# A nanobody against a Flavobacterium DUF835 protein

A tryptophan sits next to a tyrosine in a loop of our target, a DUF835 domain-containing protein from Flavobacterium. Around it lie further loops, with aromatic and charged side chains, and a stretch of helix. Every structure and every verdict on binding here comes from computational prediction, and none from measurement.

Target sequence: MNLFEECIEVLGESARVLDKTETDIVFKKFENSVPITWYGRIDWENLNDFEEIQNSKEILNHIRAEDKCLVLWNDMSLPVIETTVASFLENIDDVLEVSFDTWLVVNSKNVIIEFFHDRLIKLVKTNYGLLG

Starting nanobody: QVQLVESGGGLVQPGGSLRLSCAASGFTISTYLMGWYRQAPGKQRELVARFASGVFSDYADSVKGRFTISGDNAKNTVYLQMNSLKPEDTAVYYCNAILRVGGIRGGSYYYWGQGTQVTVSS

This is the structural model for those sequences.
Amino acid sequence: MNLFEECIEVLGESARVLDKTETDIVFKKFENSVPITWYGRIDWENLNDFEEIQNSKEILNHIRAEDKCLVLWNDMSLPVIETTVASFLENIDDVLEVSFDTWLVVNSKNVIIEFFHDRLIKLVKTNYGLLG
Amino acid sequence: QVQLVESGGGLVQPGGSLRLSCAASGFTISTYLMGWYRQAPGKQRELVARFASGVFSDYADSVKGRFTISGDNAKNTVYLQMNSLKPEDTAVYYCNAILRVGGIRGGSYYYWGQGTQVTVSS
């Protein structure tokens, strides 16, 4: 069982695996909502406002535990999944082990969060474009 | 035409060292995300290390502190210095280059080398 399958098993019924069409739409909107570097990360130097997060639970200062969120992995073979912020945080190590870069998108709050493999967490509130 | 040619694999005892090389042609390594992947028999291919020239390097947890990725722009070559090798490091190692033209998934092109075998025998 690979790391993605282990992650889905841990999340259980809280996770919905998006199909290819849904995944492609989510990534397209994500890529249009923030500047992307040539090396495939959010280009934080070209954003005026963003916040560095020291502890993953601090994201709850910006989003609610019951909010729906989309988990995007930087691995083109993987689908997007939908879960709750609570379930993501409870299982964050399993989610983050799947890929070196992971993004959390919370459409209800217009928040995008980037998790680097080296545990650096950055958060931006978008005004435009990301799935409404 | 983009080509990646790996070399430097071989048989080594546990605790030993090897340096893998990835000679690139058809592009400049400073403008691509360069990486090393490995695939052991019966396992999925996994990312070992990534290198964006002048920006960052990062590593899988299983190799952090033991492996170092680096680049030589003058030789257009990426290296993987592998120290303190363990039997679990036994795999075919592949060099990879990624060109991103318009985003993360749309307009991304992946290029692979042929692979080089690393065997750490106890």

Residues are numbered sequentially along each chain, not by an antibody scheme. Every swap is in the nanobody, mostly in its binding loops, CDR1 to CDR3. Each mutant is made from the best design so far, the incumbent, and judged against it.

## The binding loops and their side chains

Q: In CDR2, F56 rests against target Y39 and R41, while R100 in CDR3 lies on target W38 and G40. What does F56I+R100G do?

A: It is expected to reduce affinity greatly, and no reliable binding mode emerges. Losing both an aromatic ring and a long side chain probably leaves this target loop poorly covered.

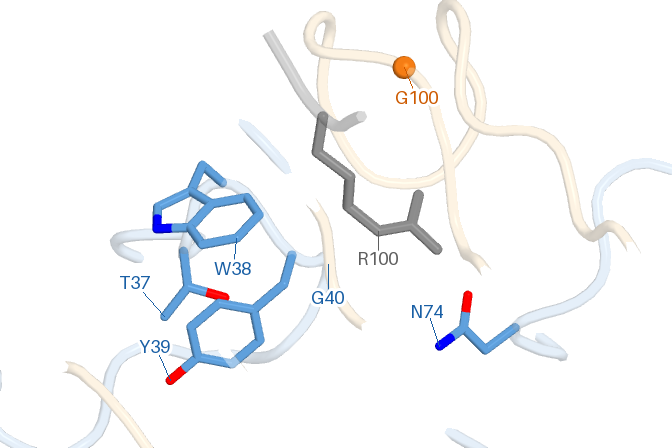
R100G beside target W38, Y39 and G40, with the old side chain gray, the new one orange and target residues blue. Only one of the repeated predictions is pictured each time, with dashes for its possible hydrogen bonds; the text goes by what most predictions agree on, which may be fewer bonds.

Q: L33 in CDR1 grazes target W38 and Y39. R50 in CDR2 touches target F100 and forms a salt bridge with target D101, close to the like-charged target R41. How does L33F+R50Q fare?

A: It is a far poorer predicted binder and cannot be placed with confidence. Glutamine removes the repulsion but also the salt bridge, perhaps a bad trade, and phenylalanine may crowd the loop.

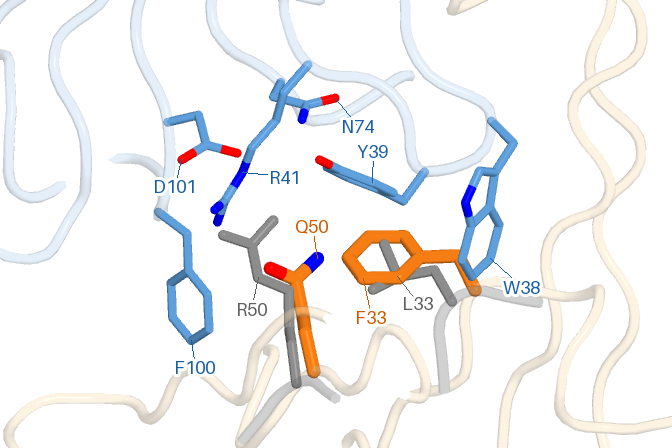
L33F+R50Q among target W38, Y39, R41, F100 and D101.

Q: R105 in CDR3 leans on target F27 and M76 and hydrogen-bonds to the target backbone at W73, D75 and L78. Its own backbone bonds to target E31. What happens with R100K+R105F, which also replaces the arginine on target W38 and G40?

A: Predicted affinity falls. K100 retains only W38, F105 retains only F27 and the E31 bond, and framework Q44 loses a hydrogen bond to target N2. A likely cost is that a phenyl ring cannot donate arginine's hydrogen bonds.

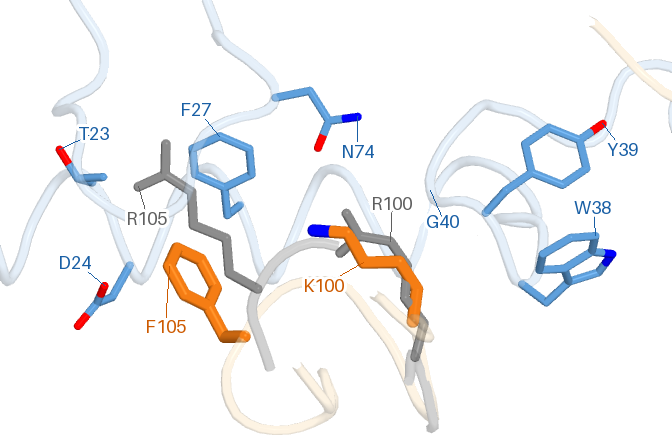
R100K+R105F with target T23, F27, W38 and G40.

Q: I104 in CDR3 nestles among target F27, E31, I36, G40 and W103, and F56 covers target Y39 and R41. What about F56L+I104Y?

A: This is a poorer predicted binder. L56 touches only Y39. Y104 keeps F27 and E31 but trades its other partners for target N74, D75 and M76, gaining hydrogen bonds to the backbone there. Nanobody R105 loses its bonds to target W73 and D75 while gaining one to M76, and nanobody D58 loses its salt bridge to target R41. Tyrosine may be too large for isoleucine's niche and intrude on its neighbor.

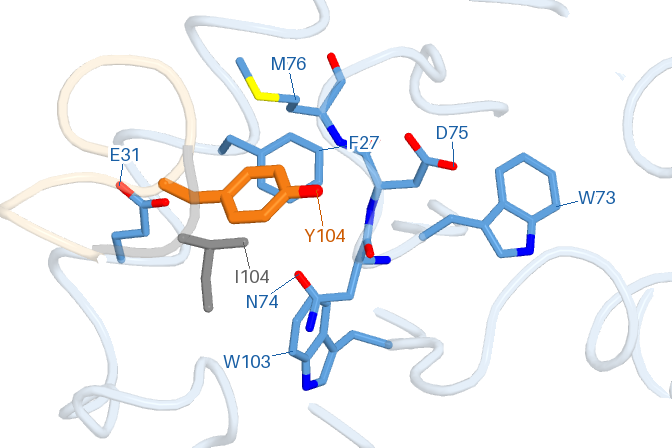
I104Y with target F27, E31, N74, D75, M76 and W103.

Q: D58 in CDR2 pairs with target R41 and touches target F100, with the like-charged D101 nearby. R105 holds the target backbone around D75. Where does D58Y+R105W lead?

A: To a much poorer predicted binder, with no dependable pose. The aromatic rings presumably cannot replace the charge pairing and hydrogen bonding given up.

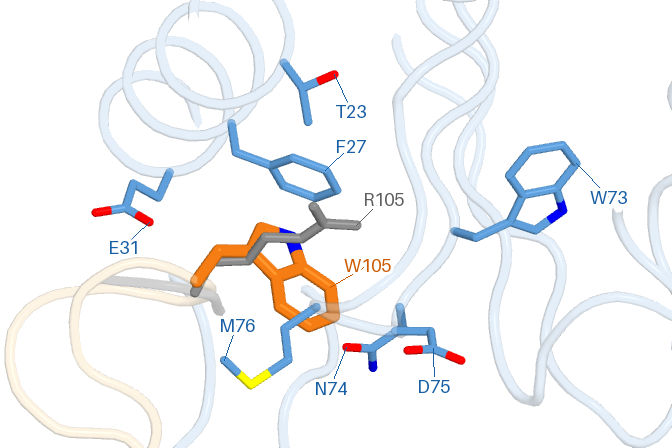
R105W near target F27, E31, W73, D75 and M76.

Q: G102 in CDR3 only brushes target E31, as L33 brushes target W38 and Y39. What comes of enlarging both, in L33F+G102V?

A: Expected affinity drops sharply, and the complex is too uncertain to read. A light contact need not mean spare room, and glycine may allow a bend that valine resists. The starting design remains the incumbent.

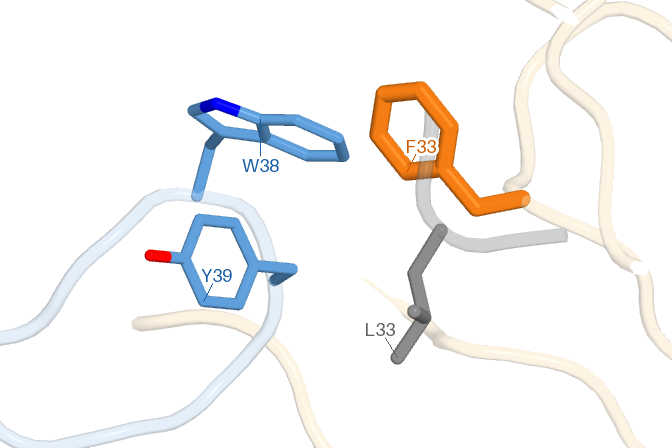
L33F next to target W38 and Y39.

Q: Y59 in CDR2 bonds through its backbone to target H117, and G103 in CDR3 skims target E31 and I36. What does Y59H+G103A bring?

A: It is expected to enhance affinity, and both swaps enter the incumbent. Their own contacts are unchanged, but nanobody R100 gains a backbone-to-backbone hydrogen bond with target W38, while framework Q44 leaves target N2. Alanine might steady CDR3, though neither swap can be credited alone.

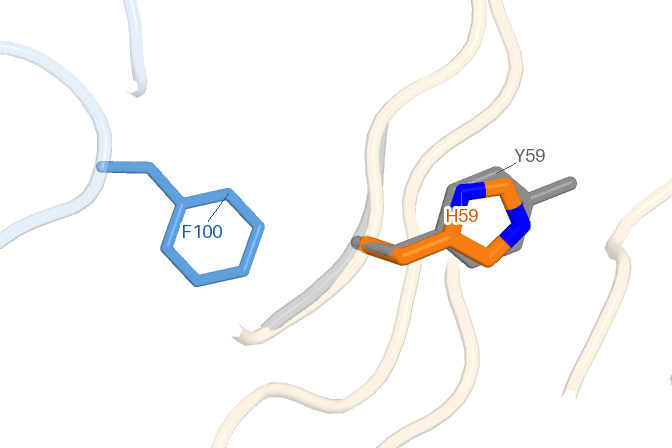
Y59H with target F100.

## Around target W38 and Y39

Q: T31 and Y32 in CDR1 each make glancing contact with target W38. How does T31I+Y32E compare?

A: It is a far poorer predicted binder. The new residues still only graze W38, but nanobody R100 loses its backbone bond there, and Q44 returns to target N2. The old pair may help position the loops, an effect their direct contacts would not reveal.

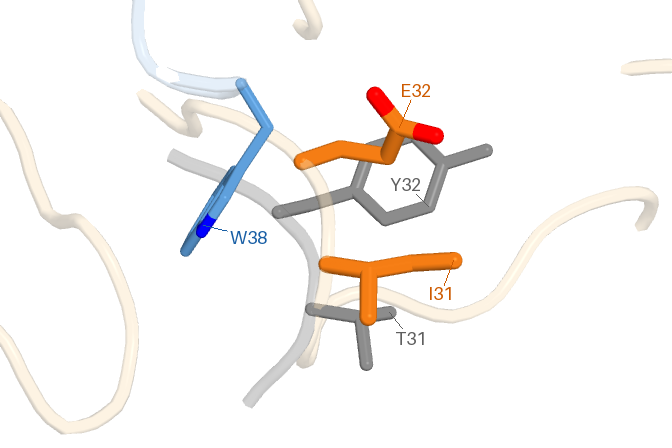
T31I+Y32E beside target W38.

Q: F56 lies on target Y39 and R41, and A103 sits lightly by target E31 and I36. What if both become glycine, in F56G+A103G?

A: The pair is expected to reduce affinity. G56 has no lasting contact, nanobody D58 shifts from target H117 to F116, and the backbone bond from R100 to target W38 disappears. Lost packing and added flexibility are both plausible causes.

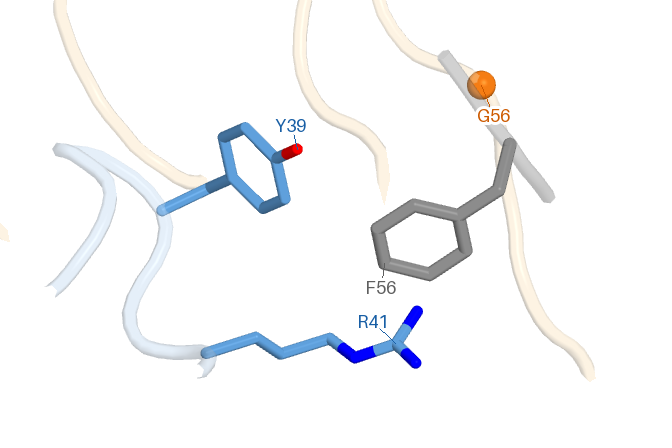
F56G with target Y39 and R41.

Q: In the incumbent, L33 presses on target Y39, and G102 just reaches target E31 and I36. What follows from L33W+G102N?

A: Modelled binding is much weaker, with no trustworthy placement. This echoes L33F+G102V and suggests that at least one of these positions has little room for bulk.

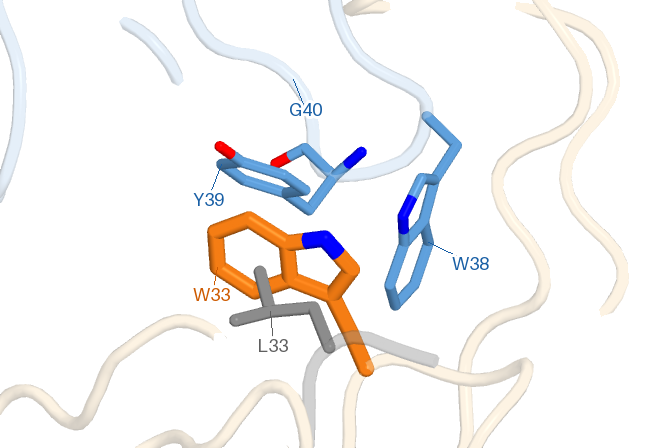
L33W with target W38, Y39 and G40.

Q: L33 and F56 both meet target Y39, and F56 also meets target R41. What does L33T+F56Y do, bringing a hydroxyl to each position?

A: It gives a poorer predicted binder. Y56 keeps the same partners, while T33 only skims target W38 and Y39. Threonine may be too short to pack as leucine does, though a cost from tyrosine cannot be excluded.

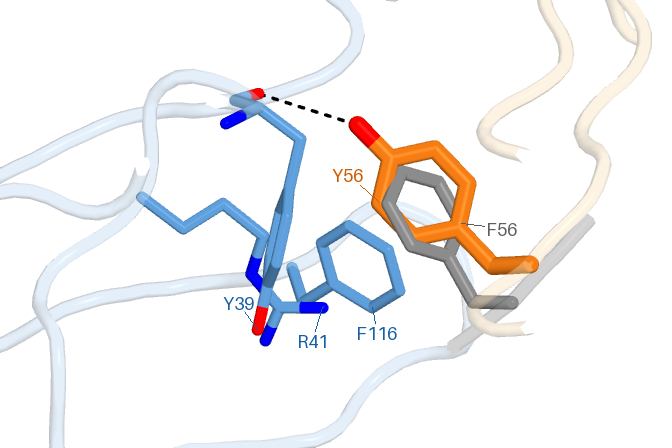
F56Y with target Y39, R41 and F116.

Q: S30 and T31 in CDR1 sit at the fringe of target W38. What about S30I+T31S?

A: Predicted affinity is about the same, and the incumbent stays. Both residues remain peripheral, and nanobody R100 adds a contact with target Y39. This edge seems to tolerate these particular swaps.

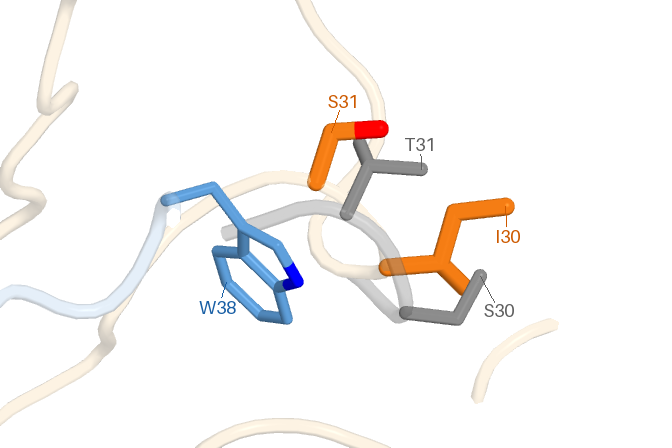
S30I+T31S beside target W38.

## CDR3 and its neighbors

Q: H59 has a backbone bond to target H117, and R105 bonds to the backbone of target W73, D75 and L78. How does H59Y+R105F turn out?

A: It is expected to reduce affinity greatly. Y59 keeps its bond. F105 still meets target F27, M76 and E31 but lacks arginine's bonds to that backbone. Elsewhere, L33 slips from target Y39, D58 from target H117, and R100 loses its bond to target W38. Both mutants carrying R105F lose ground, which points to the arginine, although neither isolates it.

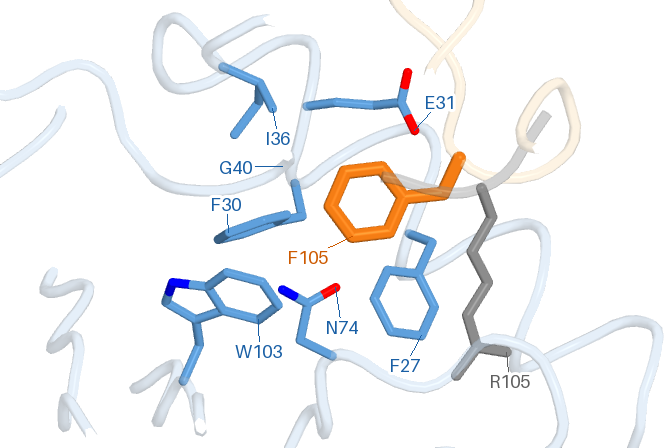
R105F among target F27, F30, E31, I36 and W103.

Q: Little A52 in CDR2 sits against target W38 and Y39, while G106 in CDR3 has no regular partner. What does A52Y+G106M do?

A: The result is a far poorer predicted binder, without a credible pose. Tyrosine probably cannot fit where a methyl group already makes contact, and methionine might also distort CDR3.

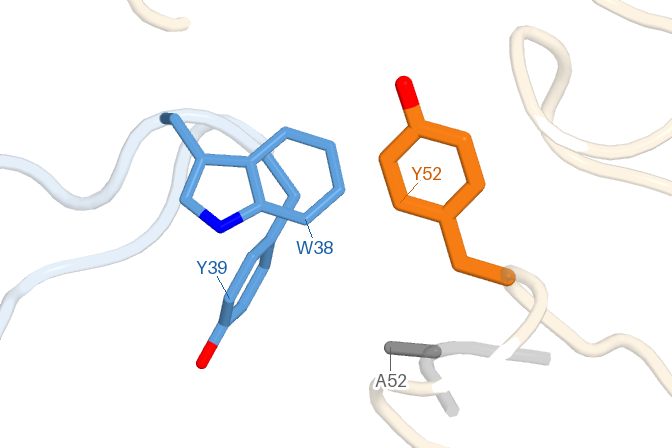
A52Y with target W38 and Y39.

Q: In CDR3, L99 touches target W38 and Y110 touches target M76. What happens when both become charged, in L99K+Y110D?

A: This is a better predicted binder and becomes the incumbent. K99 still lies on W38, plausibly through its hydrocarbon stem, while D110 makes no persistent target contact. The contacts do not explain the gain.

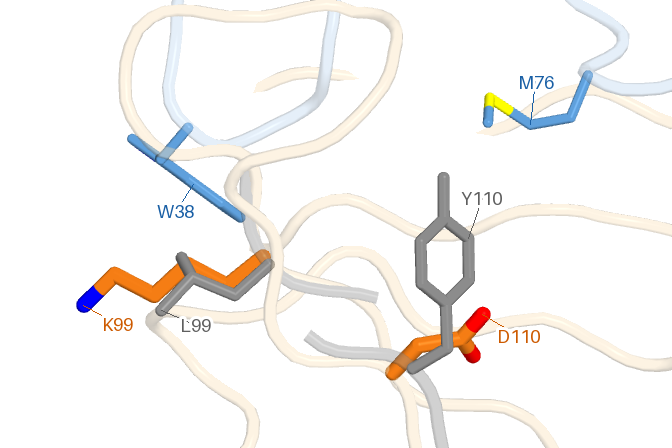
L99K+Y110D with target W38 and M76.

Q: Neither V101 nor G107 in CDR3 keeps contact with the target. What does V101L+G107D do?

A: It is expected to enhance affinity, and both swaps are kept. The new residues make no lasting contact either, so an effect on loop shape is only a guess.

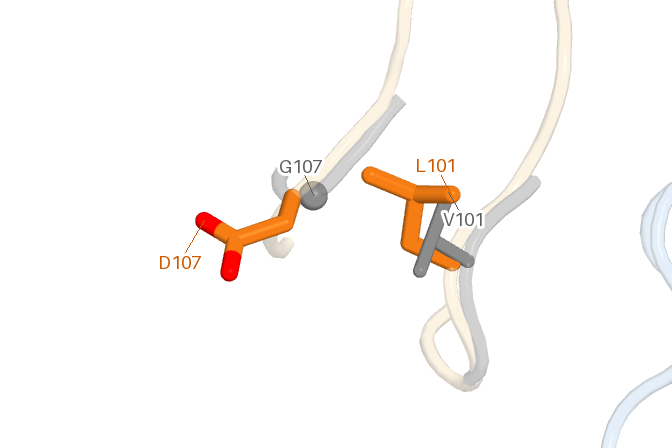
V101L+G107D, with no target residue near enough to draw.

## The whole interface

The best design carries Y59H+L99K+V101L+G103A+G107D+Y110D. It is a far better predicted binder than the start, with a confidently modelled interface.

Final nanobody: QVQLVESGGGLVQPGGSLRLSCAASGFTISTYLMGWYRQAPGKQRELVARFASGVFSDHADSVKGRFTISGDNAKNTVYLQMNSLKPEDTAVYYCNAIKRLGAIRGDSYDYWGQGTQVTVSS

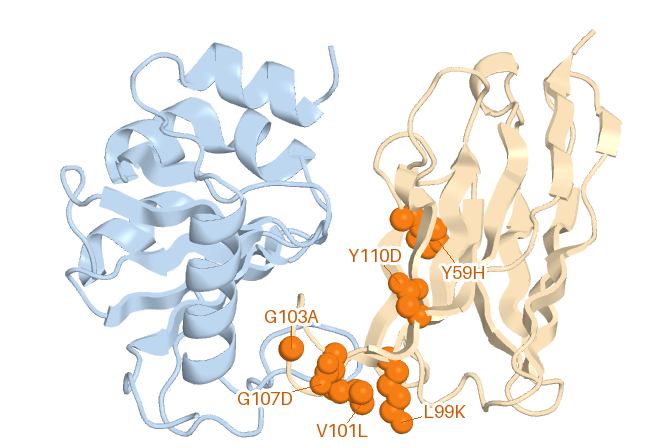
The final complex, with the target pale blue, the nanobody pale orange and side chains that differ from the start as orange spheres.

What does this target want? Because the swaps come in pairs, preferences at single positions are inferences. In CDR3, the predictions favor a branched aliphatic residue at 104, tucked among target F27, I36 and W103. They favor arginine at 105, donating hydrogen bonds to the target backbone, and at 100, lying along target W38.

In CDR2, they favor complementary charges, R50 for target D101 and D58 for target R41, with framework L47 and A60 helping to cover target F100. Around target Y39, they favor leucine at nanobody position 33, a small residue at 52 and phenylalanine at 56.

The predictions discourage aromatic bulk at 33, 52, 104 and 105, removal of the salt bridges, and the tested replacements of nanobody Y32 and G102. They favor preserving the main contacts while adjusting the residues around them, chiefly in CDR3.